The target is the delta subunit of an archaeal methyl-viologen-reducing hydrogenase, or possibly one domain of it. The site is a largely helical, hydrophobic surface bordered by basic residues.

Target sequence: MSWKPKIVAFFCKWCAGSAADLAGVSRLQYPSNIIPIIVPCTGRISARNIIEAFMNGADGVLIGGCHTPNDCHYLAGNFKAFKRVYLLKKLLKQVGIEPERLRIEWISATEAKKLVQVTNEFVKEIKKLGPLHRGE

Starting minibinder, 63 residues: QKFLEKLEIAKDIVDAFFDLLDDKGNFKSEAAKRRFRKLREAAKKNEYMQFLLDVFDEILEEQ

Co-folded model of the target and the binder:
């Protein structure tokens, strides 16, 4: 196989980012294909950030946010992140990109196993879809 | 690729749209509503962005 999927993952510092730290100290392995970017809140992840990740070679983008507004440091940021992802999946489909290449998941700080499961599932899904960049 | 160029053009319009909304998805102000009307006109001038008009409306609805 000459191609290996590249996945950029935006993780909320307080939730999915903490779960990733917990996975590391618990010796749970998530795929090396995952390139984590820790952000203070998923509500701050712009369409520009996500689209630039795809433009810079990502085959998939994962957003890891908090379960509920009360768990979120910024209370309502995960709802705005969900709506932004919803719009961007429609945009991706319109331009001929599989909307499944963009995924949002809610992962609390204690859910290291869920983080590992979600990241493994996403890599598998992106492998089925193939490279976004065919290379010319 | 060509689809990535279309995404590059679209990202600013999408971000401008979300900048008009509060964290709950409502317009921040009456001025934000007026700016949205200008944003709609910009989207109408670009053929591949016209589909955003329906998605913007869908996101602005509560259901």
């Amino acid at each position: 196989m000459s191609w290996k999927p590249k996945i950029v993952a935006f993780f909320c510092k307080w939730c999915a980012g903490s779960a990733a730290d917990l996975a590391g100290v618990s010796r749970l392995q998530y795929p090396s294909n995952i390139i984590p970017i820790i952000v203070p809140c998923t509500g701050r992840i712009s369409a520009r950030n996500i689209i630039e990740a795809f433009m810079n070679g990502a085959d998939g983008v994962l957003i890891g946010g908090c379960h509920t507004p009360n768990d979120c440091h910024y209370l309502a940021g995960n709802f705005k992140a969900f709506k932004r992802v919803y719009l961007l999946k429609k945009l991706l489909k319109q331009v001929g990109i599989e909307p499944e290449r963009l995924r949002i998941e809610w992962i609390s700080a204690t859910e290291a196993k869920k983080l590992v499961q979600v990241t493994n599932e996403f890599v598998k899904e992106i492998k089925k879809l193939g490279p976004l960049h065919r290379g010319e | 690729q060509k689809f990535l160029e279309k995404l590059e053009i679209a990202k600013d319009i999408v971000d401008a749209f979300f900048d008009l909304l509060d964290d709950k998805g409502n317009f921040k102000s009456e001025a934000a509503k007026r700016r949205f009307r200008k944003l709609r006109e910009a989207a109408k001038k670009n053929e591949y962005m016209q589909f955003l008009l329906d998605v913007f409306d869908e996101i602005l609805e509560e259901q």

The binder meets this site mainly through helices 1 and 3. All structures and binding outcomes here are computed predictions, not measurements. Each variant is built on the best design so far and compared with it.

Swapping Asp15 to Trp, Phe18 to Glu and Glu58 to Phe is disfavored by the calculation. Originally, Asp15 in helix 1 hydrogen-bonds to the backbone of target Ala47 and Arg48, Phe18 lies against target Lys83, Arg84 and Leu87, and Glu58 in helix 3 bonds to target Tyr86. The variant has no reliable placement, perhaps because polar and nonpolar roles are reversed.

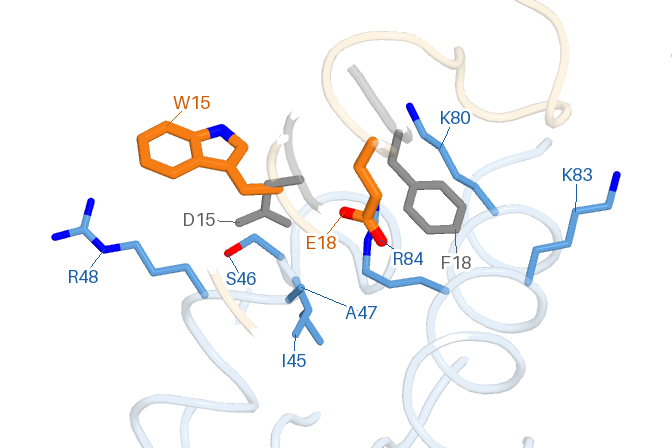
Phe18 to Glu and Asp15 to Trp, overlaid on the earlier pose (old side chains gray, new orange), with target Ala47, Arg48 and Arg84 (blue). Each close-up shows one of several predicted models, with close polar atoms joined by dashes; the text goes by what most predictions agree on, which may be fewer bonds.

The calculation also disfavors Glu8 to Phe, Phe18 to Tyr and Ile59 to Met. Glu8 had touched target Met55, while Phe18 and Ile59 shared target Lys83 and Leu87. An added hydroxyl may suit that patch poorly, but the new pose is uncertain.

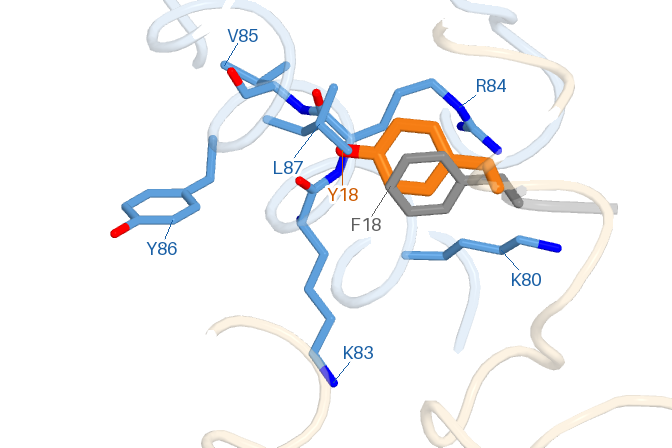
Phe18 to Tyr, overlaid near target Lys83, Arg84 and Leu87.

Leu7 to Phe, Lys11 to Glu and Phe18 to Asp are disfavored together. Leu7 had nestled among target Ile51, Leu91, Leu92, Val95 and Ile97. No dependable pose emerges; crowding there, or losing the Phe18 ring, could outweigh relieving the repulsion between Lys11 and target Arg48.

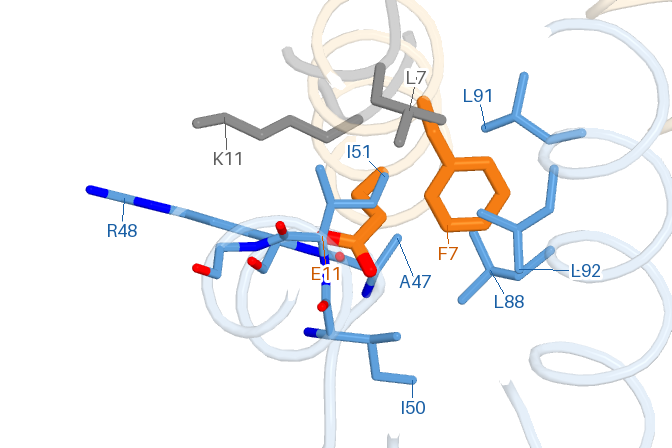
Leu7 to Phe and Lys11 to Glu, overlaid near target Arg48, Ile51 and Leu91.

A variant with Ala10 to Lys, Asp15 to Lys and Leu21 to Pro is strongly disfavored. Ala10 had faced target Leu91, and the loop backbone at Leu21 bonded to target Lys80. Burying a charge and losing the Asp15 hydrogen bonds are plausible costs, though the binder cannot be placed reliably.

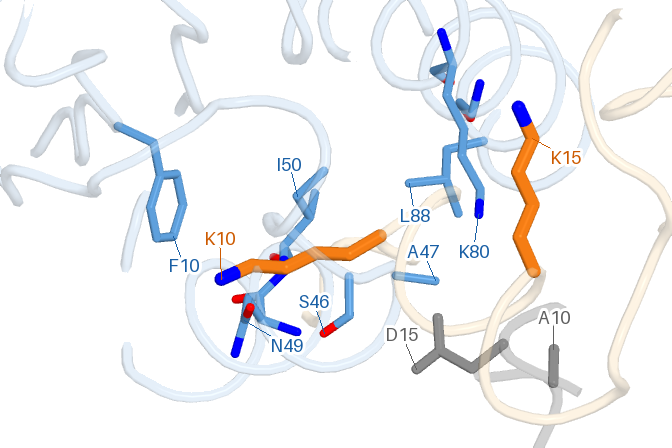
Asp15 to Lys and Ala10 to Lys, overlaid near target Ala47, Arg84 and Leu88.

Changing Gln1 to His, Lys11 to Met and Asp15 to Glu is disfavored. Gln1 had only grazed the target, whereas Lys11 rested on target Arg48 and Ile51. With the new pose in doubt, no single swap can be blamed.

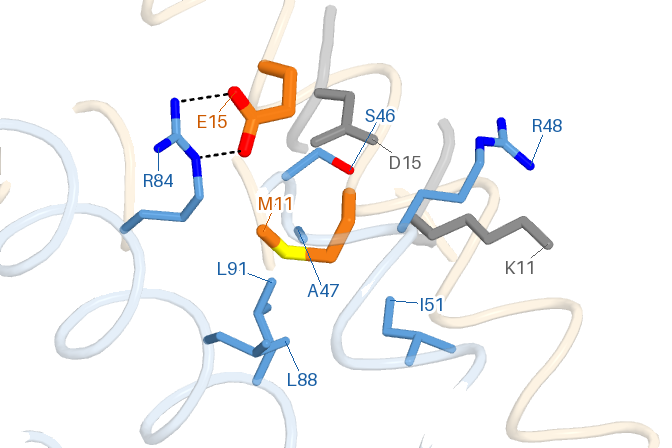
Lys11 to Met and Asp15 to Glu, with target Ala47, Arg48 and Ile51.

Asp15 to Gln alone is neither favored nor disfavored, and is not kept. Glutamine preserves the hydrogen bonds to the backbone of target Ala47 and Arg48, suggesting that this position does not need a negative charge.

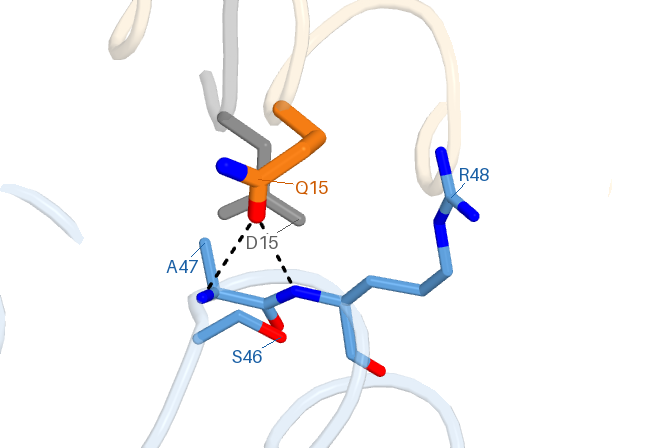
Asp15 to Gln, with target Ser46, Ala47 and Arg48.

The calculation disfavors Asp15 to Leu, Asp22 to Lys and Asp23 to Glu. Loop residues Asp22 and Asp23 had only brushed the region around target Lys80. Leucine's side chain cannot hydrogen-bond as Asp15 did, which may explain why no clear pose forms.

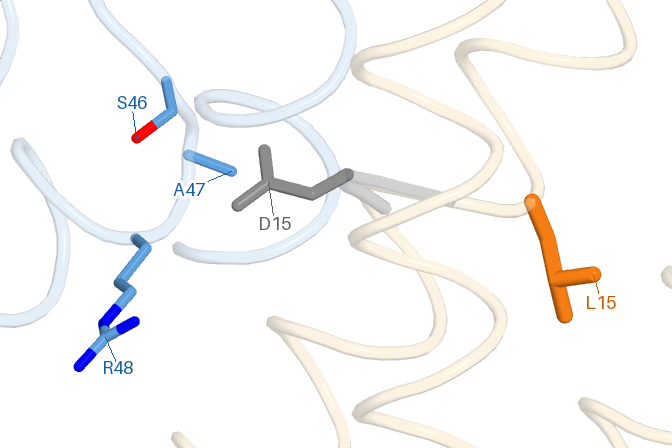
Asp15 to Leu, overlaid near target Ser46, Ala47 and Arg48.

Leu4 to Trp is favored by the calculation and is carried forward. Near the start of helix 1, leucine contacted target Met55; tryptophan also reaches target Phe54, Leu132 and His133. Its broad ring probably helps by covering surface beyond leucine's reach.

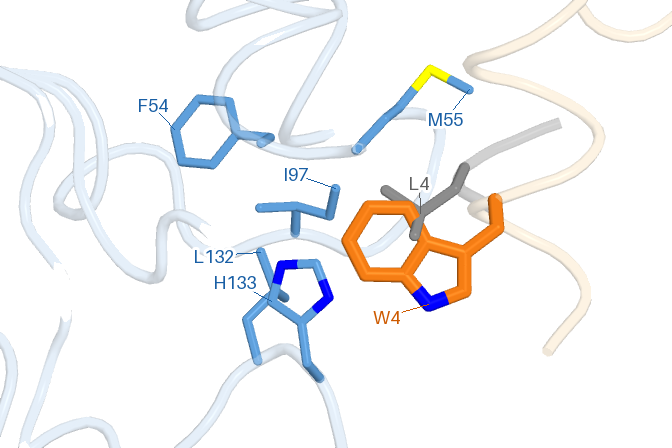
Leu4 to Trp, with target Phe54, Met55, Leu132 and His133.

Glu8 to Lys, Phe18 to Tyr and Glu62 to Lys are jointly disfavored. Lys8 still meets target Met55, while Tyr18 keeps target Leu87 but loses Ala47 and Arg84. Lys62, in helix 3, gains a hydrogen bond to target Tyr86 but approaches target Lys90. Lost packing or charge repulsion could be responsible.

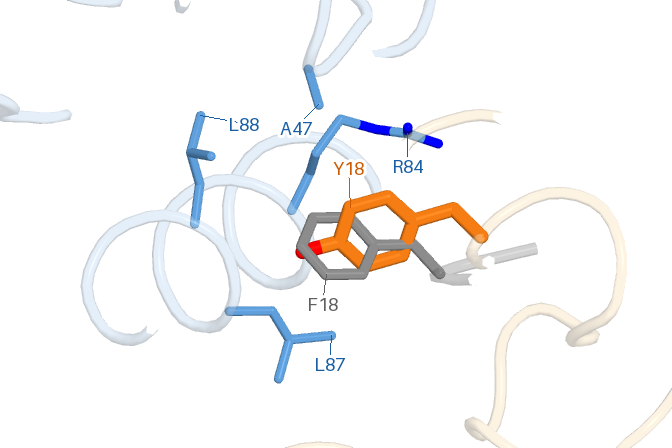
Phe18 to Tyr, with target Ala47, Arg84 and Leu87.

The calculation strongly disfavors Leu7 to Tyr, Asp12 to Lys and Val14 to Trp. Asp12 had formed a salt bridge with target Arg48, which lysine would repel. Large rings may also overfill the contact face of helix 1, although the pose is unresolved.

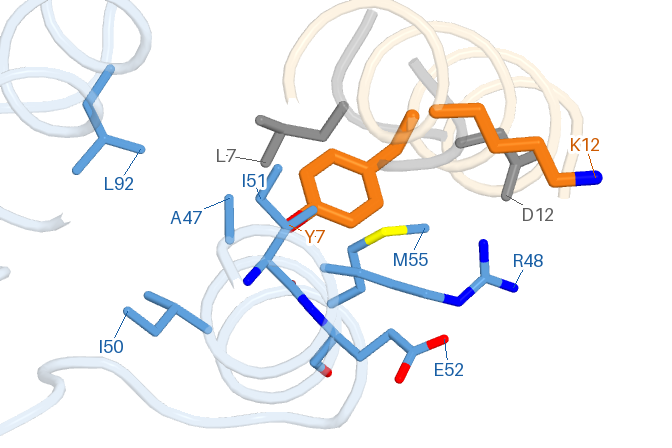
Leu7 to Tyr and Asp12 to Lys, overlaid near target Arg48, Ile51 and Met55.

Glu8 to Arg, Ala10 to Leu and Asp23 to Glu are strongly favored, and all join Trp4 in the best design so far. Where Ala10 met only target Leu91, Leu10 also engages target Ile51, Leu92 and Val95. Arg8 largely leaves target Met55, and Glu23 reaches target Asn78. The binder shifts: Lys11 gains a backbone hydrogen bond with target Arg48, Trp4 loses target Phe54 and His133, and the Asp12 salt bridge breaks. Filling the hydrophobic patch with Leu10 is a plausible source of the gain, but no variant isolates it.

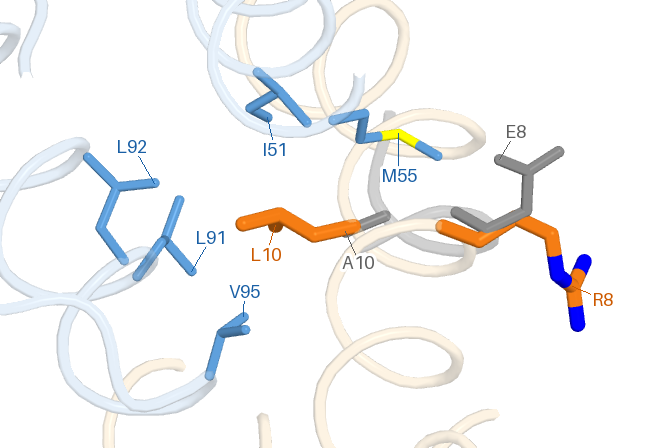
Ala10 to Leu and Glu8 to Arg, with target Ile51, Met55, Leu91, Leu92 and Val95.

Combining Glu5 to Asp, Lys11 to Arg and Lys38 to Arg is strongly disfavored. Arg11 reproduces lysine's contacts with target Arg48, Ile51, Glu52 and Met55, and the other two positions have no lasting contact before or after. The contacts do not explain this result.

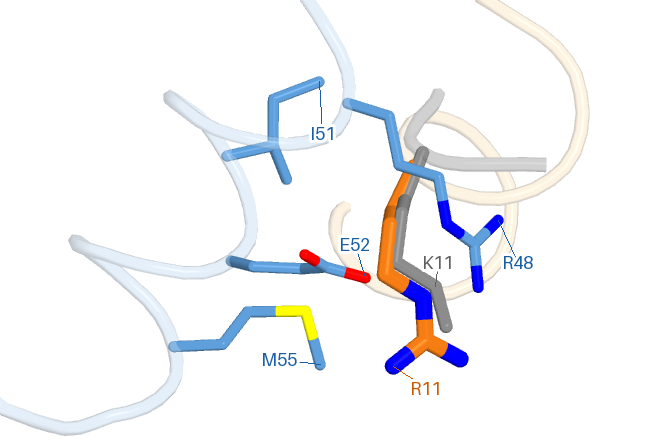
Lys11 to Arg, with target Arg48, Ile51, Glu52 and Met55.

Phe56 to Met, in helix 3, is heavily disfavored. Methionine settles against target Leu91, which phenylalanine only skimmed, but binder Val55 loses target Lys90 and Leu91, and binder Leu7 loses target Val95. The ring may therefore support the packing of other binder residues.

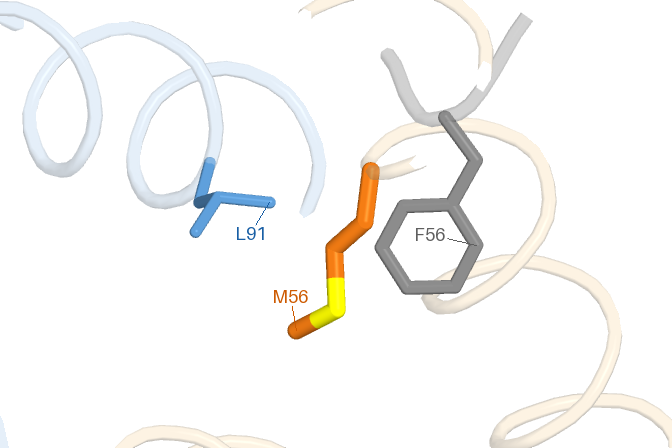
Phe56 to Met, with target Leu91.

The calculation strongly disfavors Lys45 to Glu in helix 2. Neither side chain steadily touches the target. Elsewhere, binder Asp15 gains hydrogen bonds, while binder Leu7, Phe17 and Val55 lose target Val95, Leu91 and Lys90, respectively. The effect appears indirect, and its cause is unclear.

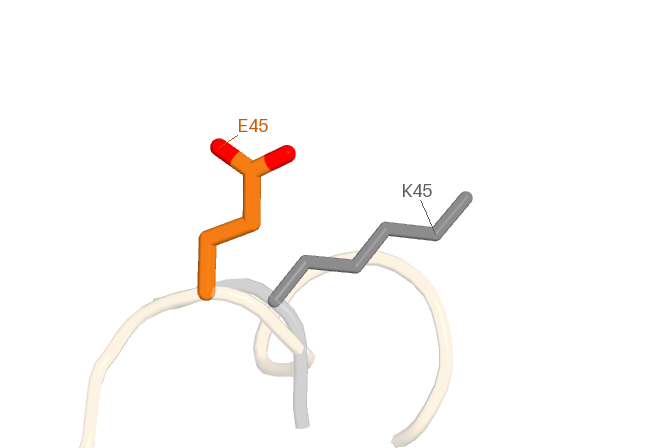
Lys45 to Glu, with the old binder overlaid on the new pose and no target residue near enough to draw.

Lys11 to Arg, Lys45 to Glu and Asp54 to Ser are also strongly disfavored. Arg11 retains lysine's contacts, and Ser54 gives up a marginal touch on target Gln94. Binder Leu7 and Phe17 lose the same packing as with Glu45 alone, so that swap may suffice to explain the outcome.

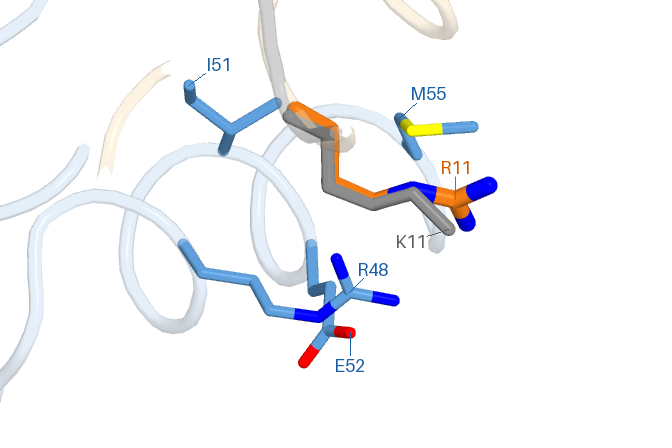
Lys11 to Arg, beside target Arg48, Ile51, Glu52 and Met55.

Swapping Leu7 to Arg, Phe51 to Ile and Ile59 to Tyr is heavily disfavored. Leu7 had sat among target Ile51, Met55, Val95 and Ile97; binder Phe51 covered target Gln94 and Val95, and Ile59 met target Leu87. A charge in the hydrophobic patch is a likely liability, but no trustworthy pose confirms this.

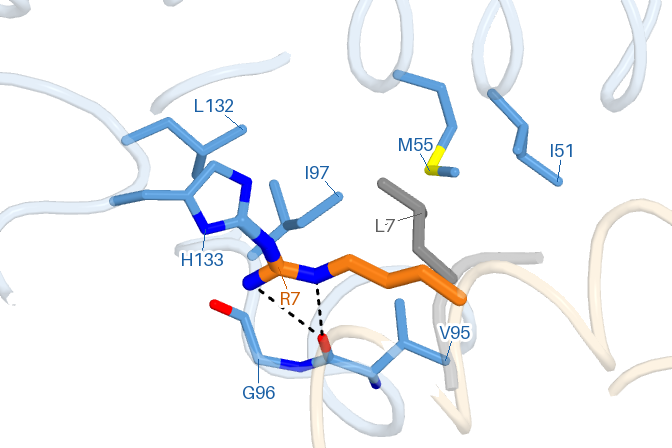
Leu7 to Arg, with target Ile51, Met55, Val95 and Ile97.

The calculation is essentially indifferent to Lys11 to Arg, Asn26 to Lys and Glu62 to Asp, which are not retained. Arg11 again mimics lysine. The loop loses the hydrogen bond from Asn26 to target Lys83, while Asp62 forms a salt bridge with that same lysine, perhaps compensating.

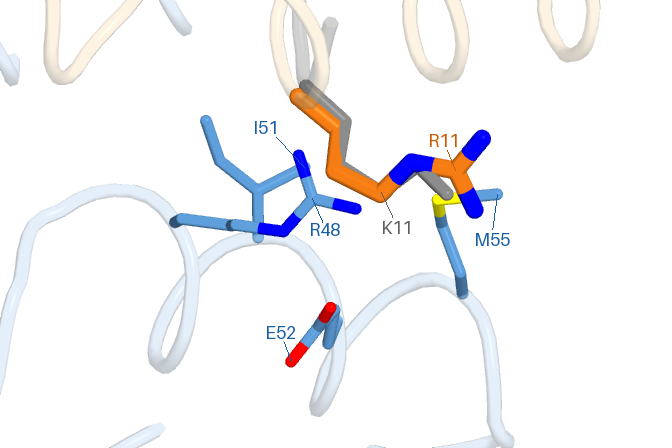
Lys11 to Arg, near target Arg48, Ile51, Glu52 and Met55.

Asp22 to Ala alone is strongly disfavored. This loop residue had made a backbone hydrogen bond with target Arg84, and the variant lacks a reliable pose. Aspartate may hold the loop in shape or complement the nearby positive charge.

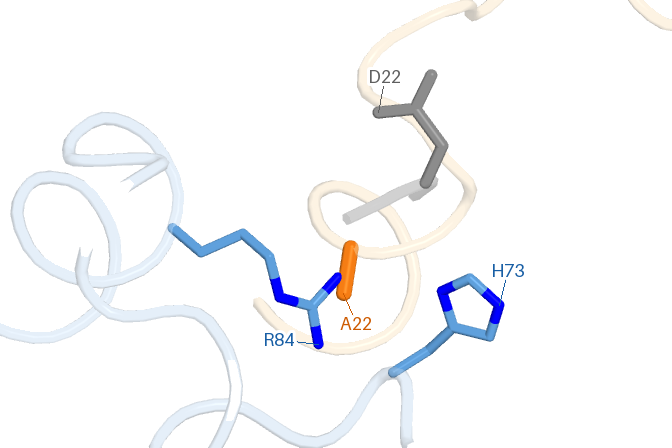
Asp22 to Ala, overlaid near target His73 and Arg84.

The calculation strongly disfavors Lys6 to Arg, Val14 to Leu and Glu62 to Asp. Lys6 had leaned on target Val95, Val14 fitted against target Ala47, Arg48 and Ile51, and Glu62 scarcely reached target Lys83. Leucine may be too large at position 14, but the placement is uncertain and the swaps are not separated.

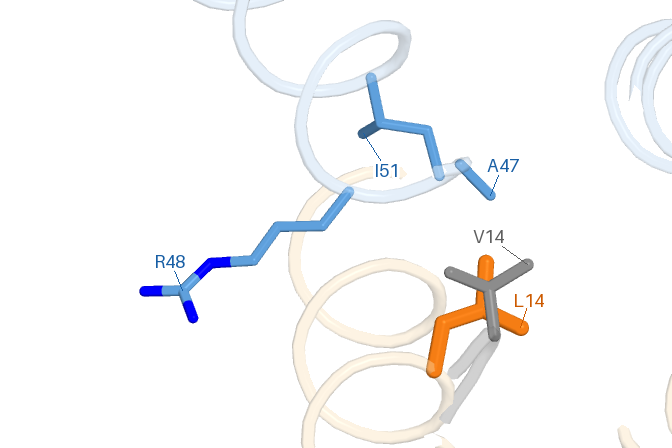
Val14 to Leu, with target Ala47, Arg48 and Ile51.

The best design overall carries Leu4 to Trp, Glu8 to Arg, Ala10 to Leu and Asp23 to Glu. The calculation strongly favors it over the start and predicts its interface with confidence.

Final sequence: QKFWEKLRILKDIVDAFFDLLDEKGNFKSEAAKRRFRKLREAAKKNEYMQFLLDVFDEILEEQ

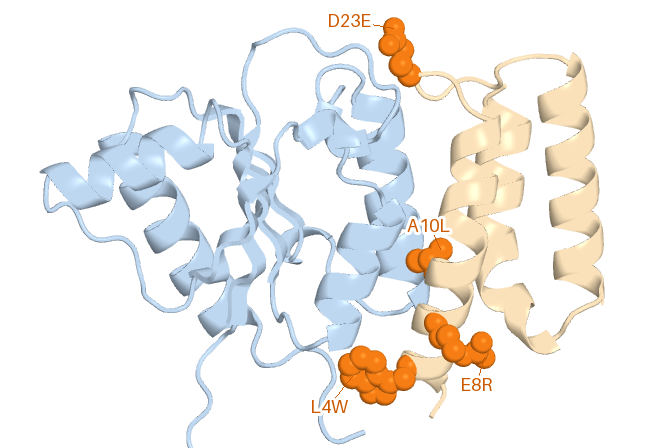
The final complex, with the target pale blue, the binder pale orange and the changed side chains as orange spheres.

Against this target, the predictions favor a hydrophobic face on helix 1, with binder Phe3, Leu7, Leu10 and Val14 covering target Ile51, Met55, Leu91, Leu92, Val95 and Ile97. Binder Phe17 and Phe18 extend that face, and Phe51, Val55 and Ile59 in helix 3 flank it. Tryptophan is favored at position 4, although some of its added contacts disappear when the pose shifts.

At the rim, the favored design uses a long side chain at position 11 along target Arg48, a polar one at 15, and acidic or polar groups facing basic residues: binder Asp22, Asn26 and Glu58 meet target Arg84, Lys83 and Lys90, respectively. Single swaps argue for keeping Asp22, Lys45 and Phe56, even though the latter two make little or no direct contact. Less conclusively, combined swaps suggest avoiding aromatic or charged residues at position 7, lysine at 10, larger side chains at 14, hydrophobic ones at 15, and acids or tyrosine at 18.